# Editing a minibinder against a CHRD domain-containing protein

The starting design is a helical minibinder of 69 residues that lies across strands and loops of its target, a CHRD domain-containing protein from Acidobacteriota.

Target sequence: MLPSVAGLAVAALGLTAAGGHLAAQARTYAARLSPVPITVAMQDTVAGQGAATASLTGSTLTIEGTFEGLKSAATVARLHLAPRGVRGPAIGDLTVARATSGVVRGAVDLTDRQRQALEKSALYIQIHSEKAPDGNLWGWLVPQEVTR

Starting binder sequence: SEFENLSPEEREEAEEMLEGFLEIFRAKGLGEDNPKVKLFIKQFREEAKRGVDEQLLIKHTYDARQVLQ

This is the structural model for those sequences.
Amino acid sequence: MLPSVAGLAVAALGLTAAGGHLAAQARTYAARLSPVPITVAMQDTVAGQGAATASLTGSTLTIEGTFEGLKSAATVARLHLAPRGVRGPAIGDLTVARATSGVVRGAVDLTDRQRQALEKSALYIQIHSEKAPDGNLWGWLVPQEVTR
Amino acid sequence: SEFENLSPEEREEAEEMLEGFLEIFRAKGLGEDNPKVKLFIKQFREEAKRGVDEQLLIKHTYDARQVLQ
């Protein structure tokens, strides 16, 4: 029912807003890398999973992560600016292993606006591959709390 | 259940989250026989095995918009 959709979407948006408050207290971030939205036909070309963490020091965001299970070799990876669930422009290049599994990493100097976007969970990582040139895996960086 | 690697609490959260999306689809006339809904369910269940958290919700909120187009 619409209240359930609005509840889930509002919860996601509310969590984003709450995440923004929590992100003001956090210096580390995590992204869960998952397949970009696919059609039935894309199941043979867009697959895999990954995870990344990022640390903000001054204006520099340092990213390290891994991926696995791609159907073709990774080609490029980028950091993008857009609200959760929306595609947006690239704001930095990352290095990615040219294989179906491996490491993704990089460092991006953020402007003040981009740093503010990070604190609102509006930066995402995207990995591309040979058979999925428009995108293979993606995921938003969200604030992470250190657990003991 | 189909979320066999989850704790009982995580499984309940996953089922509730999935049901919420399915209610939205049904409200638009999209039943579980629809290929887009079937793919959504499959993708959701595969991702939920990695844990039930904020990022599961974020990903599938975007995927749900694609189903509703």

On the binder's second helix, L39 rests against the target loop at I38 and T39, while E47 and R50 hydrogen-bond to the strand running from R32 to S34. The binder's third helix lays Q55 along that strand, E54 beside target R84, and Y62 among target P37, G85 and W138. Every structure and change in binding described here is a computational prediction, not an experimental observation.

## R50S

R50S ranks worse than the starting design. The binder's arginine lies against target R32 and Q49 and hydrogen-bonds to S34 and the backbone of L33 and G50. With serine, the binder has no reliable placement. The long reach and hydrogen bonds of arginine probably outweigh the cost of sitting near the positive target R32.

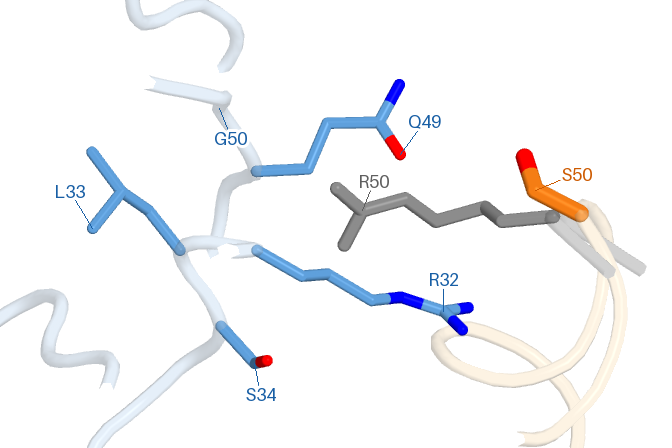
R50S near target R32, L33, S34, Q49 and G50, with the old side chain in gray, the new one in orange and target residues in blue. These views use one predicted model apiece and draw its polar contacts as dashes; a bond that most other predictions lack is treated as absent in the text.

## A48V/L57E/Y62V

This variant also ranks worse than the start, and its position on the target is uncertain. Binder A48 only grazes target R32, L57 touches A12, and Y62 fits against P37, G85 and W138. Losing the ring or making a hydrophobic contact acidic could each hurt, but the edits cannot be separated.

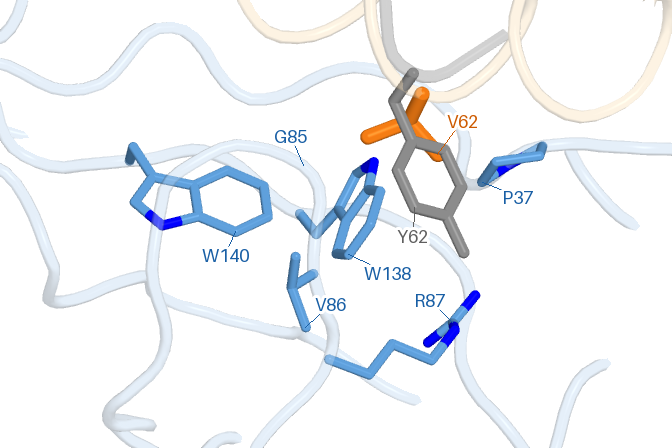
Y62V, with the variant laid onto the earlier pose, near target P37, G85, W138 and W140.

## E54I/Y62M

E54I/Y62M ranks worse too, with no dependable pose. Isoleucine cannot replace the salt bridge from binder E54 to target R84, and methionine lacks the flat ring that Y62 presents to P37 and W138. Either loss may be responsible.

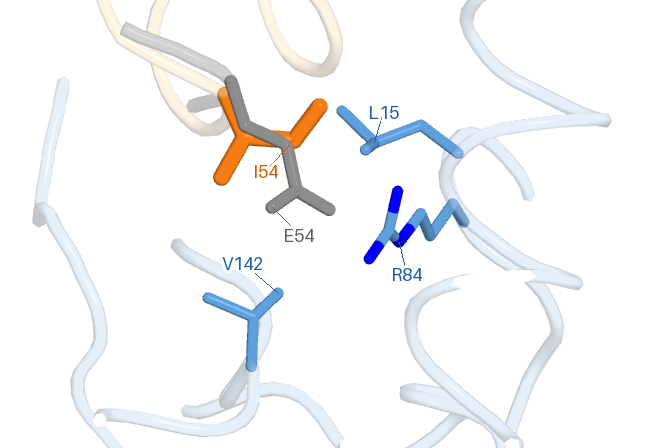
E54I, with the variant laid onto the earlier pose, near target L15, R84 and V142.

## Q55H

Q55H ranks better and becomes the best design so far. The glutamine hydrogen-bonds to the backbone of target A30 and R32. Histidine gives up those bonds but lies against A30, A31, R32 and V142, which suggests that a compact ring suits this patch. Elsewhere, binder K59 gains a hydrogen bond to the backbone of target P35 and Y62 reaches W140, although E54 loses its salt bridge.

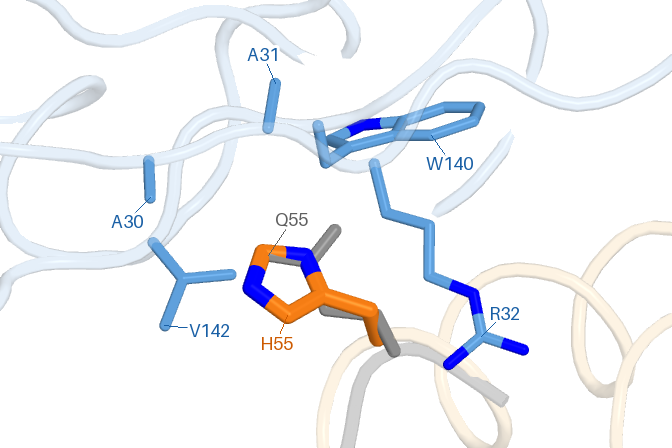
Q55H beside target A30, A31, R32, W140 and V142.

## K36N/R45Y/L56F

Added to Q55H, these edits rank better again and are carried forward. Binder L56 only brushes target R32, whereas F56 settles against it, as aromatic rings often do with arginine. N36 skims target T39 and V40, and position 45 stays off the interface. Binder E54 recovers its salt bridge, while K42 loses a hydrogen bond to target Q43. The new ring is a plausible contributor, but no edit can be credited alone.

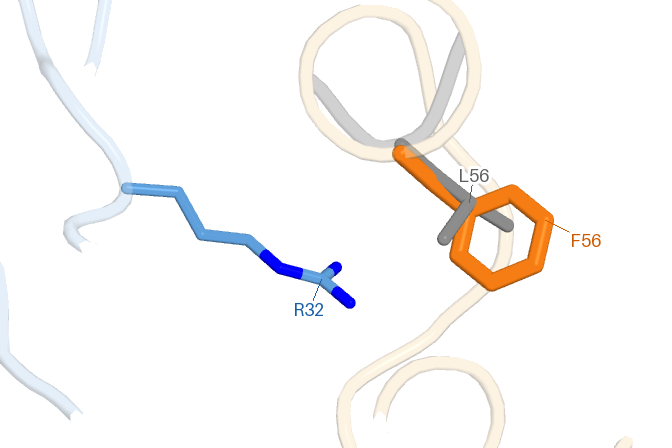
L56F next to target R32.

## N36M/E54R/Q66R

This combination ranks far worse than the best design so far. Binder M36 makes fuller contact with target T39, and R66 meets P37 as the glutamine does. The likeliest culprit is E54R, which replaces the salt bridge to target R84 with two positive charges side by side. Binder Y62 also loses a hydrogen bond to target R87, and D63 loses its contact with P37.

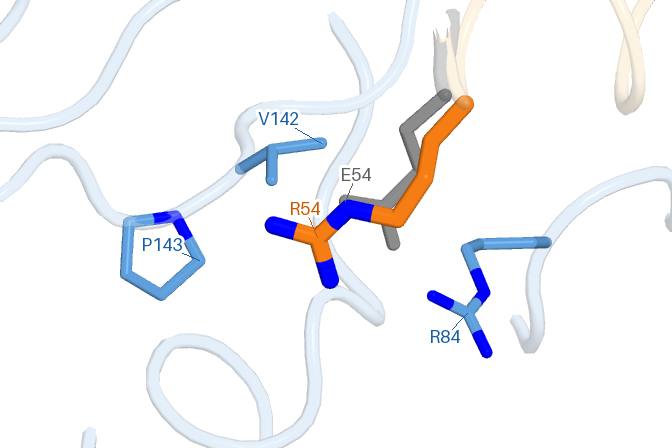
E54R near target R84, V142 and P143.

## H55S/D63N

H55S/D63N ranks far worse, and the prediction no longer settles on a pose. Serine is probably too small to cover target A31, R32 and V142 as histidine does. D63N also removes a charge beside target P37, so the blame may be shared.

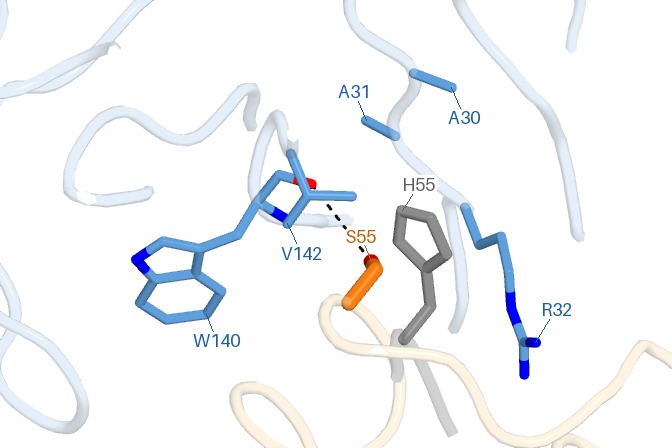
H55S near target A30, A31, R32, W140 and V142.

## E15R/H60S

With E15R/H60S the binder ranks far better, making this the best design so far. Neither position holds a lasting contact with the target, before or after. Binder Y62, however, trades its hydrogen bond to target R87 for bonds to W138 and the backbone of P35, while F56 eases away from R32 and D63 from P37. The edits may change how the third helix sits, but their own contacts do not explain the gain.

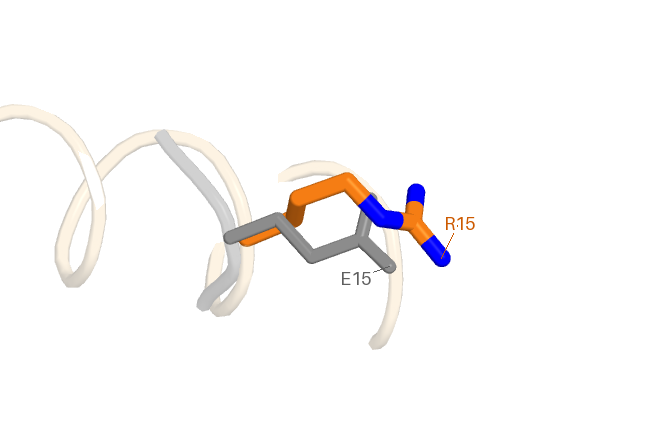
E15R, with no target residue close enough to be drawn.

## L39S/K42S/R50Q

These edits rank far worse and leave the binding mode unresolved. Binder K42 makes only glancing contact with target Q43, so the other two are the stronger suspects. L39S removes the hydrophobic side chain lying against target I38, T39, V40 and Q43. Glutamine at 50 is shorter than arginine and probably cannot reproduce its hydrogen bonds.

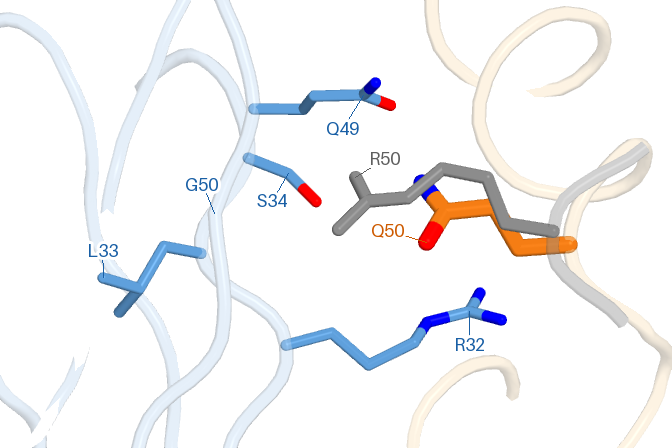
R50Q near target R32, L33, S34, Q49 and G50.

## H55W

On its own, H55W ranks far worse. Tryptophan looks well connected, hydrogen-bonding to target S34 and the backbone of R32 and reaching W138, G139 and W140. But it leaves A31 and V142, binder K59 and Y62 both lose their bonds to the backbone of target P35, and I58 comes off W140. Y62 bonds to the backbone of G85 instead. The larger ring seems to win its contacts by displacing its neighbors.

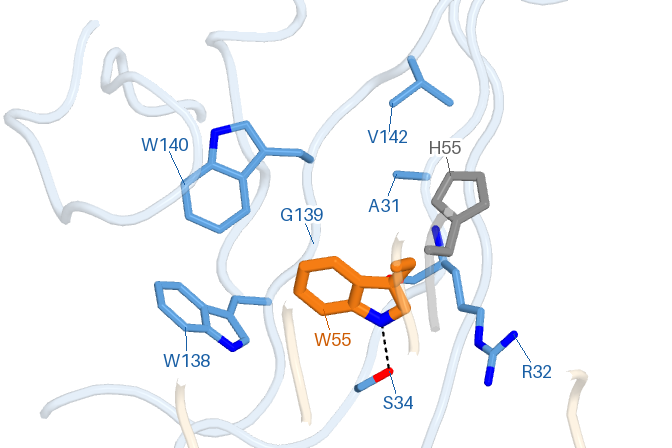
H55W among target A31, R32, S34, W138, G139, W140 and V142.

## N36K/L39A/Q43E

N36K/L39A/Q43E ranks far worse, without a trustworthy pose. Binder N36 and Q43 sit at the fringe of the interface, and lysine at 36 is simply the starting residue. That points, by inference, to L39A, since a methyl group cannot cover the target surface from I38 to Q43 as leucine does.

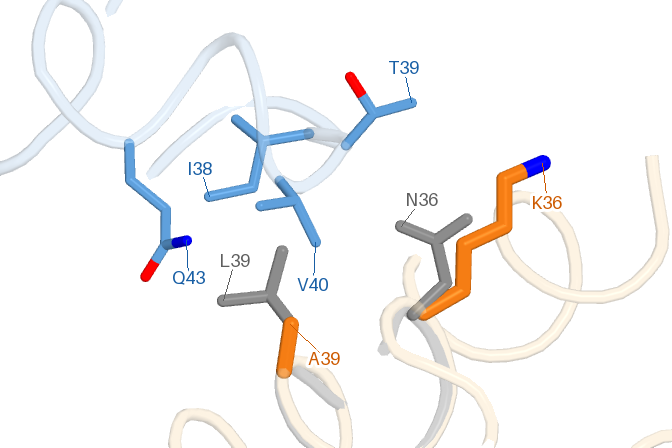
L39A and N36K, with the variant laid onto the earlier pose, near target I38, T39, V40 and Q43.

## K59Y/Y62F

The variant carrying K59Y/Y62F ranks far worse. Binder Y59 hydrogen-bonds to the backbone of target R32 and W140 in place of the lysine's bond to P35. F62, lacking a hydroxyl, makes no hydrogen bond to P35 or W138 and shifts from P37 toward R84 and V86. As with H55W, new aromatic contacts do not appear to repay the loss of the bonds to P35.

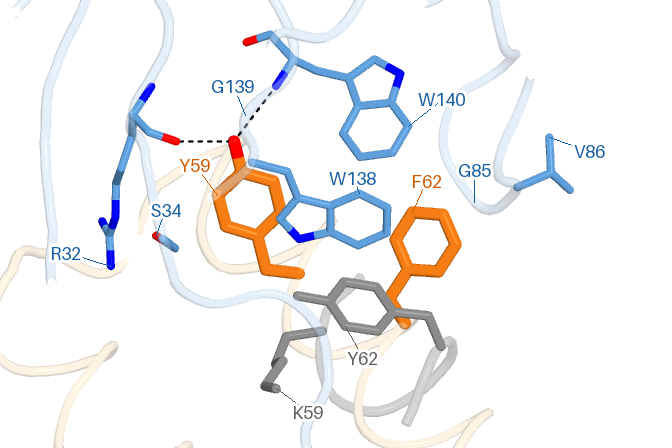
Y62F and K59Y near target R32, S34, G85, V86, W138, G139 and W140.

## Q43I

Q43I ranks about the same as the best design so far and is not kept. The binder's glutamine just brushes target P35 and I38. Isoleucine sits more snugly on I38, and binder K42 regains its hydrogen bond to target Q43, but extra contact at this edge brings no clear predicted benefit.

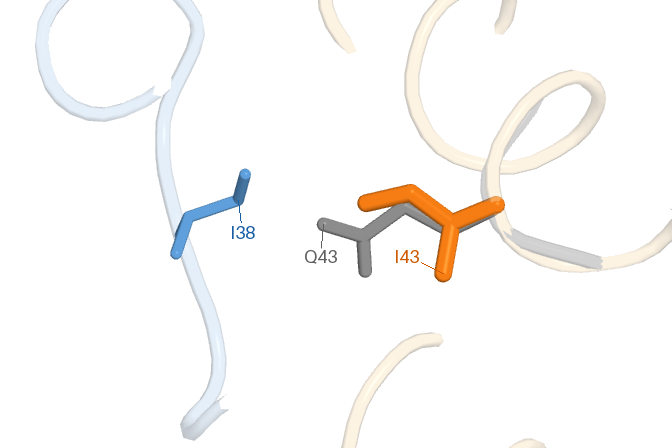
Q43I beside target I38, with the old binder laid onto the new pose.

## K42R/R50F/D63E

This trio ranks far worse and cannot be placed on the target with confidence. K42R and D63E keep their charges at positions that only skim the target. R50F is the more probable cause, because phenylalanine offers bulk but no side-chain hydrogen bonds to target L33, S34 or G50.

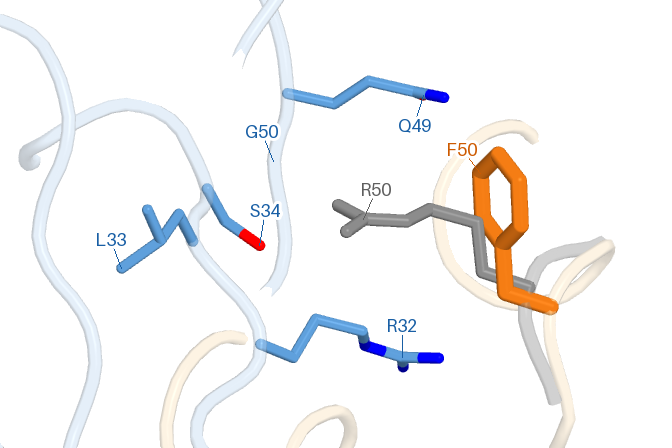
R50F, with the variant laid onto the earlier pose, near target R32, L33, S34, Q49 and G50.

## Y62K

Y62K alone ranks far worse. Lysine still lies against target P37, G85 and W138, but the hydrogen bonds to P35 and W138 disappear. Occupying the site is apparently not enough, and a flexible, charged chain is a poor substitute for a rigid ring with a hydroxyl.

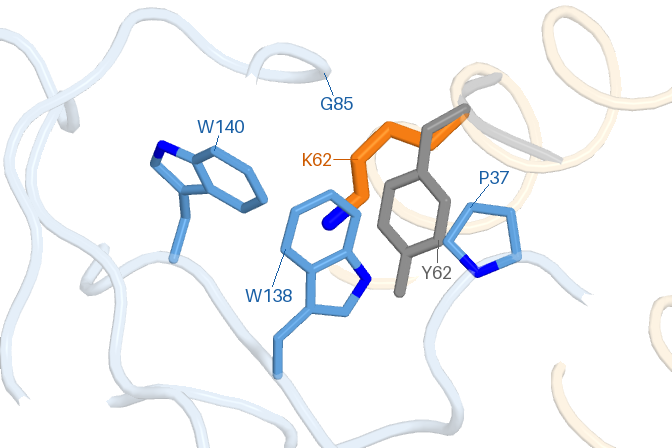
Y62K near target P37, G85, W138 and W140, with the old binder laid onto the new pose.

## E54D/K59R/Y62M

Together, E54D/K59R/Y62M rank far worse. Binder R59 preserves the lysine's contacts with target S34 and P35. The shorter D54 hardly reaches target R84 and forms no salt bridge, while M62 keeps the tyrosine's neighbors without its hydrogen bonds. These two losses are the likely causes, in unknown proportion.

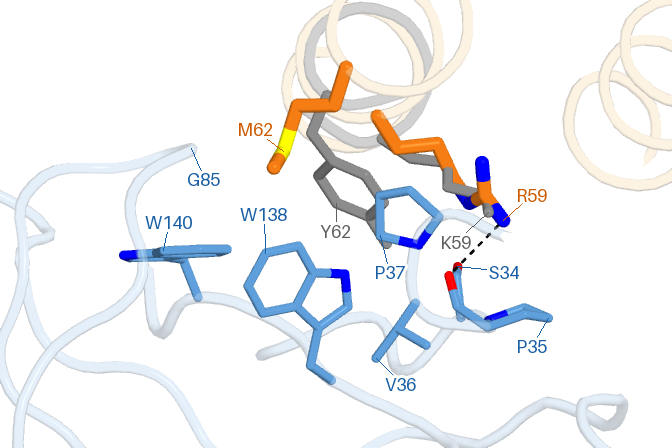
Y62M and K59R near target S34, P35, P37, G85, W138 and W140.

## F56Q

F56Q ranks far worse, although both side chains only graze target R32. The one reported loss is a backbone hydrogen bond between binder E47 and target R32. Phenylalanine may support the binder's own fold where the second and third helices meet, but the interface contacts do not account for so large a drop.

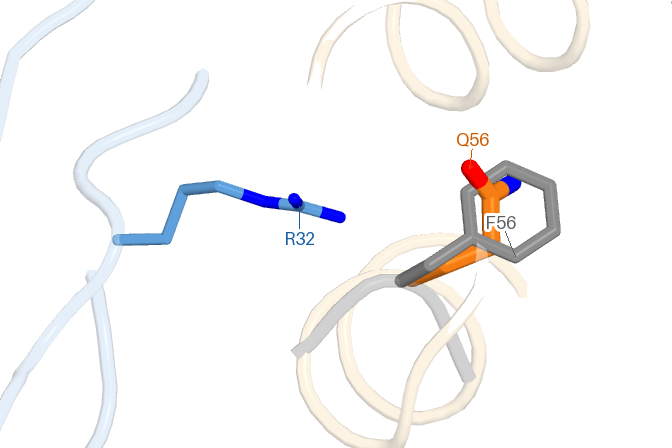
F56Q next to target R32.

## The best design

The best design overall carries E15R/K36N/R45Y/Q55H/L56F/H60S. It ranks far better than the start, and its interface is predicted with confidence.

Final binder sequence: SEFENLSPEEREEAREMLEGFLEIFRAKGLGEDNPNVKLFIKQFYEEAKRGVDEHFLIKSTYDARQVLQ

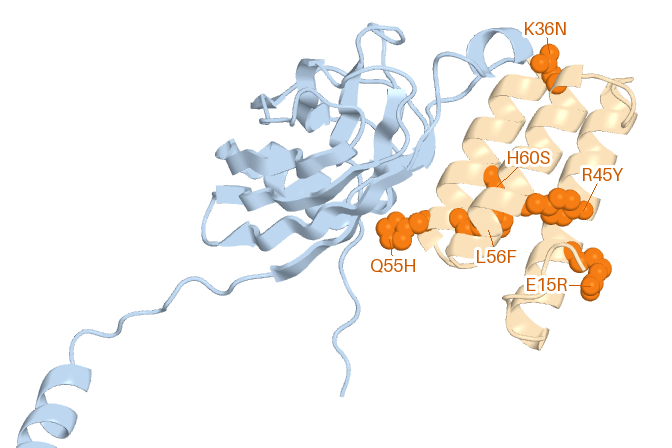
The whole final complex, with the target in pale blue, the binder in pale orange and the side chains that differ from the start as orange spheres.

## What this target wants from a binder

The predictions favor a binder that engages the target strand from R32 to S34 with polar groups. Binder E47 and D53 form salt bridges to R32, G51 bonds to it through the backbone, and R50 ties into L33, S34 and G50. Those acidic residues and the glycine are never varied, but every variant that replaces R50 ranks worse.

Along the third helix, the predictions favor a glutamate at 54 that can reach target R84, a compact histidine at 55 against A31, R32 and V142, and a long hydrogen-bond donor such as K59 for the backbone of P35. Position 62 prefers tyrosine, with its ring against target P37, G85 and W138 and its hydrogen bonds to P35 and W138. Binder L39 supplies hydrophobic cover for the target surface from I38 to Q43. Phenylalanine at 56 and the R15/S60 pair are also favored, despite making little or no direct contact.

The changes to avoid, on these predictions, are tryptophan at 55, glutamine at 56 and lysine at 62. Shrinking L39 or H55, shortening E54 or removing its negative charge, and making other replacements of Y62 also look unfavorable, though that evidence comes from combined edits. Added contacts alone are a poor guide, especially when they come at the cost of the hydrogen bonds to target P35.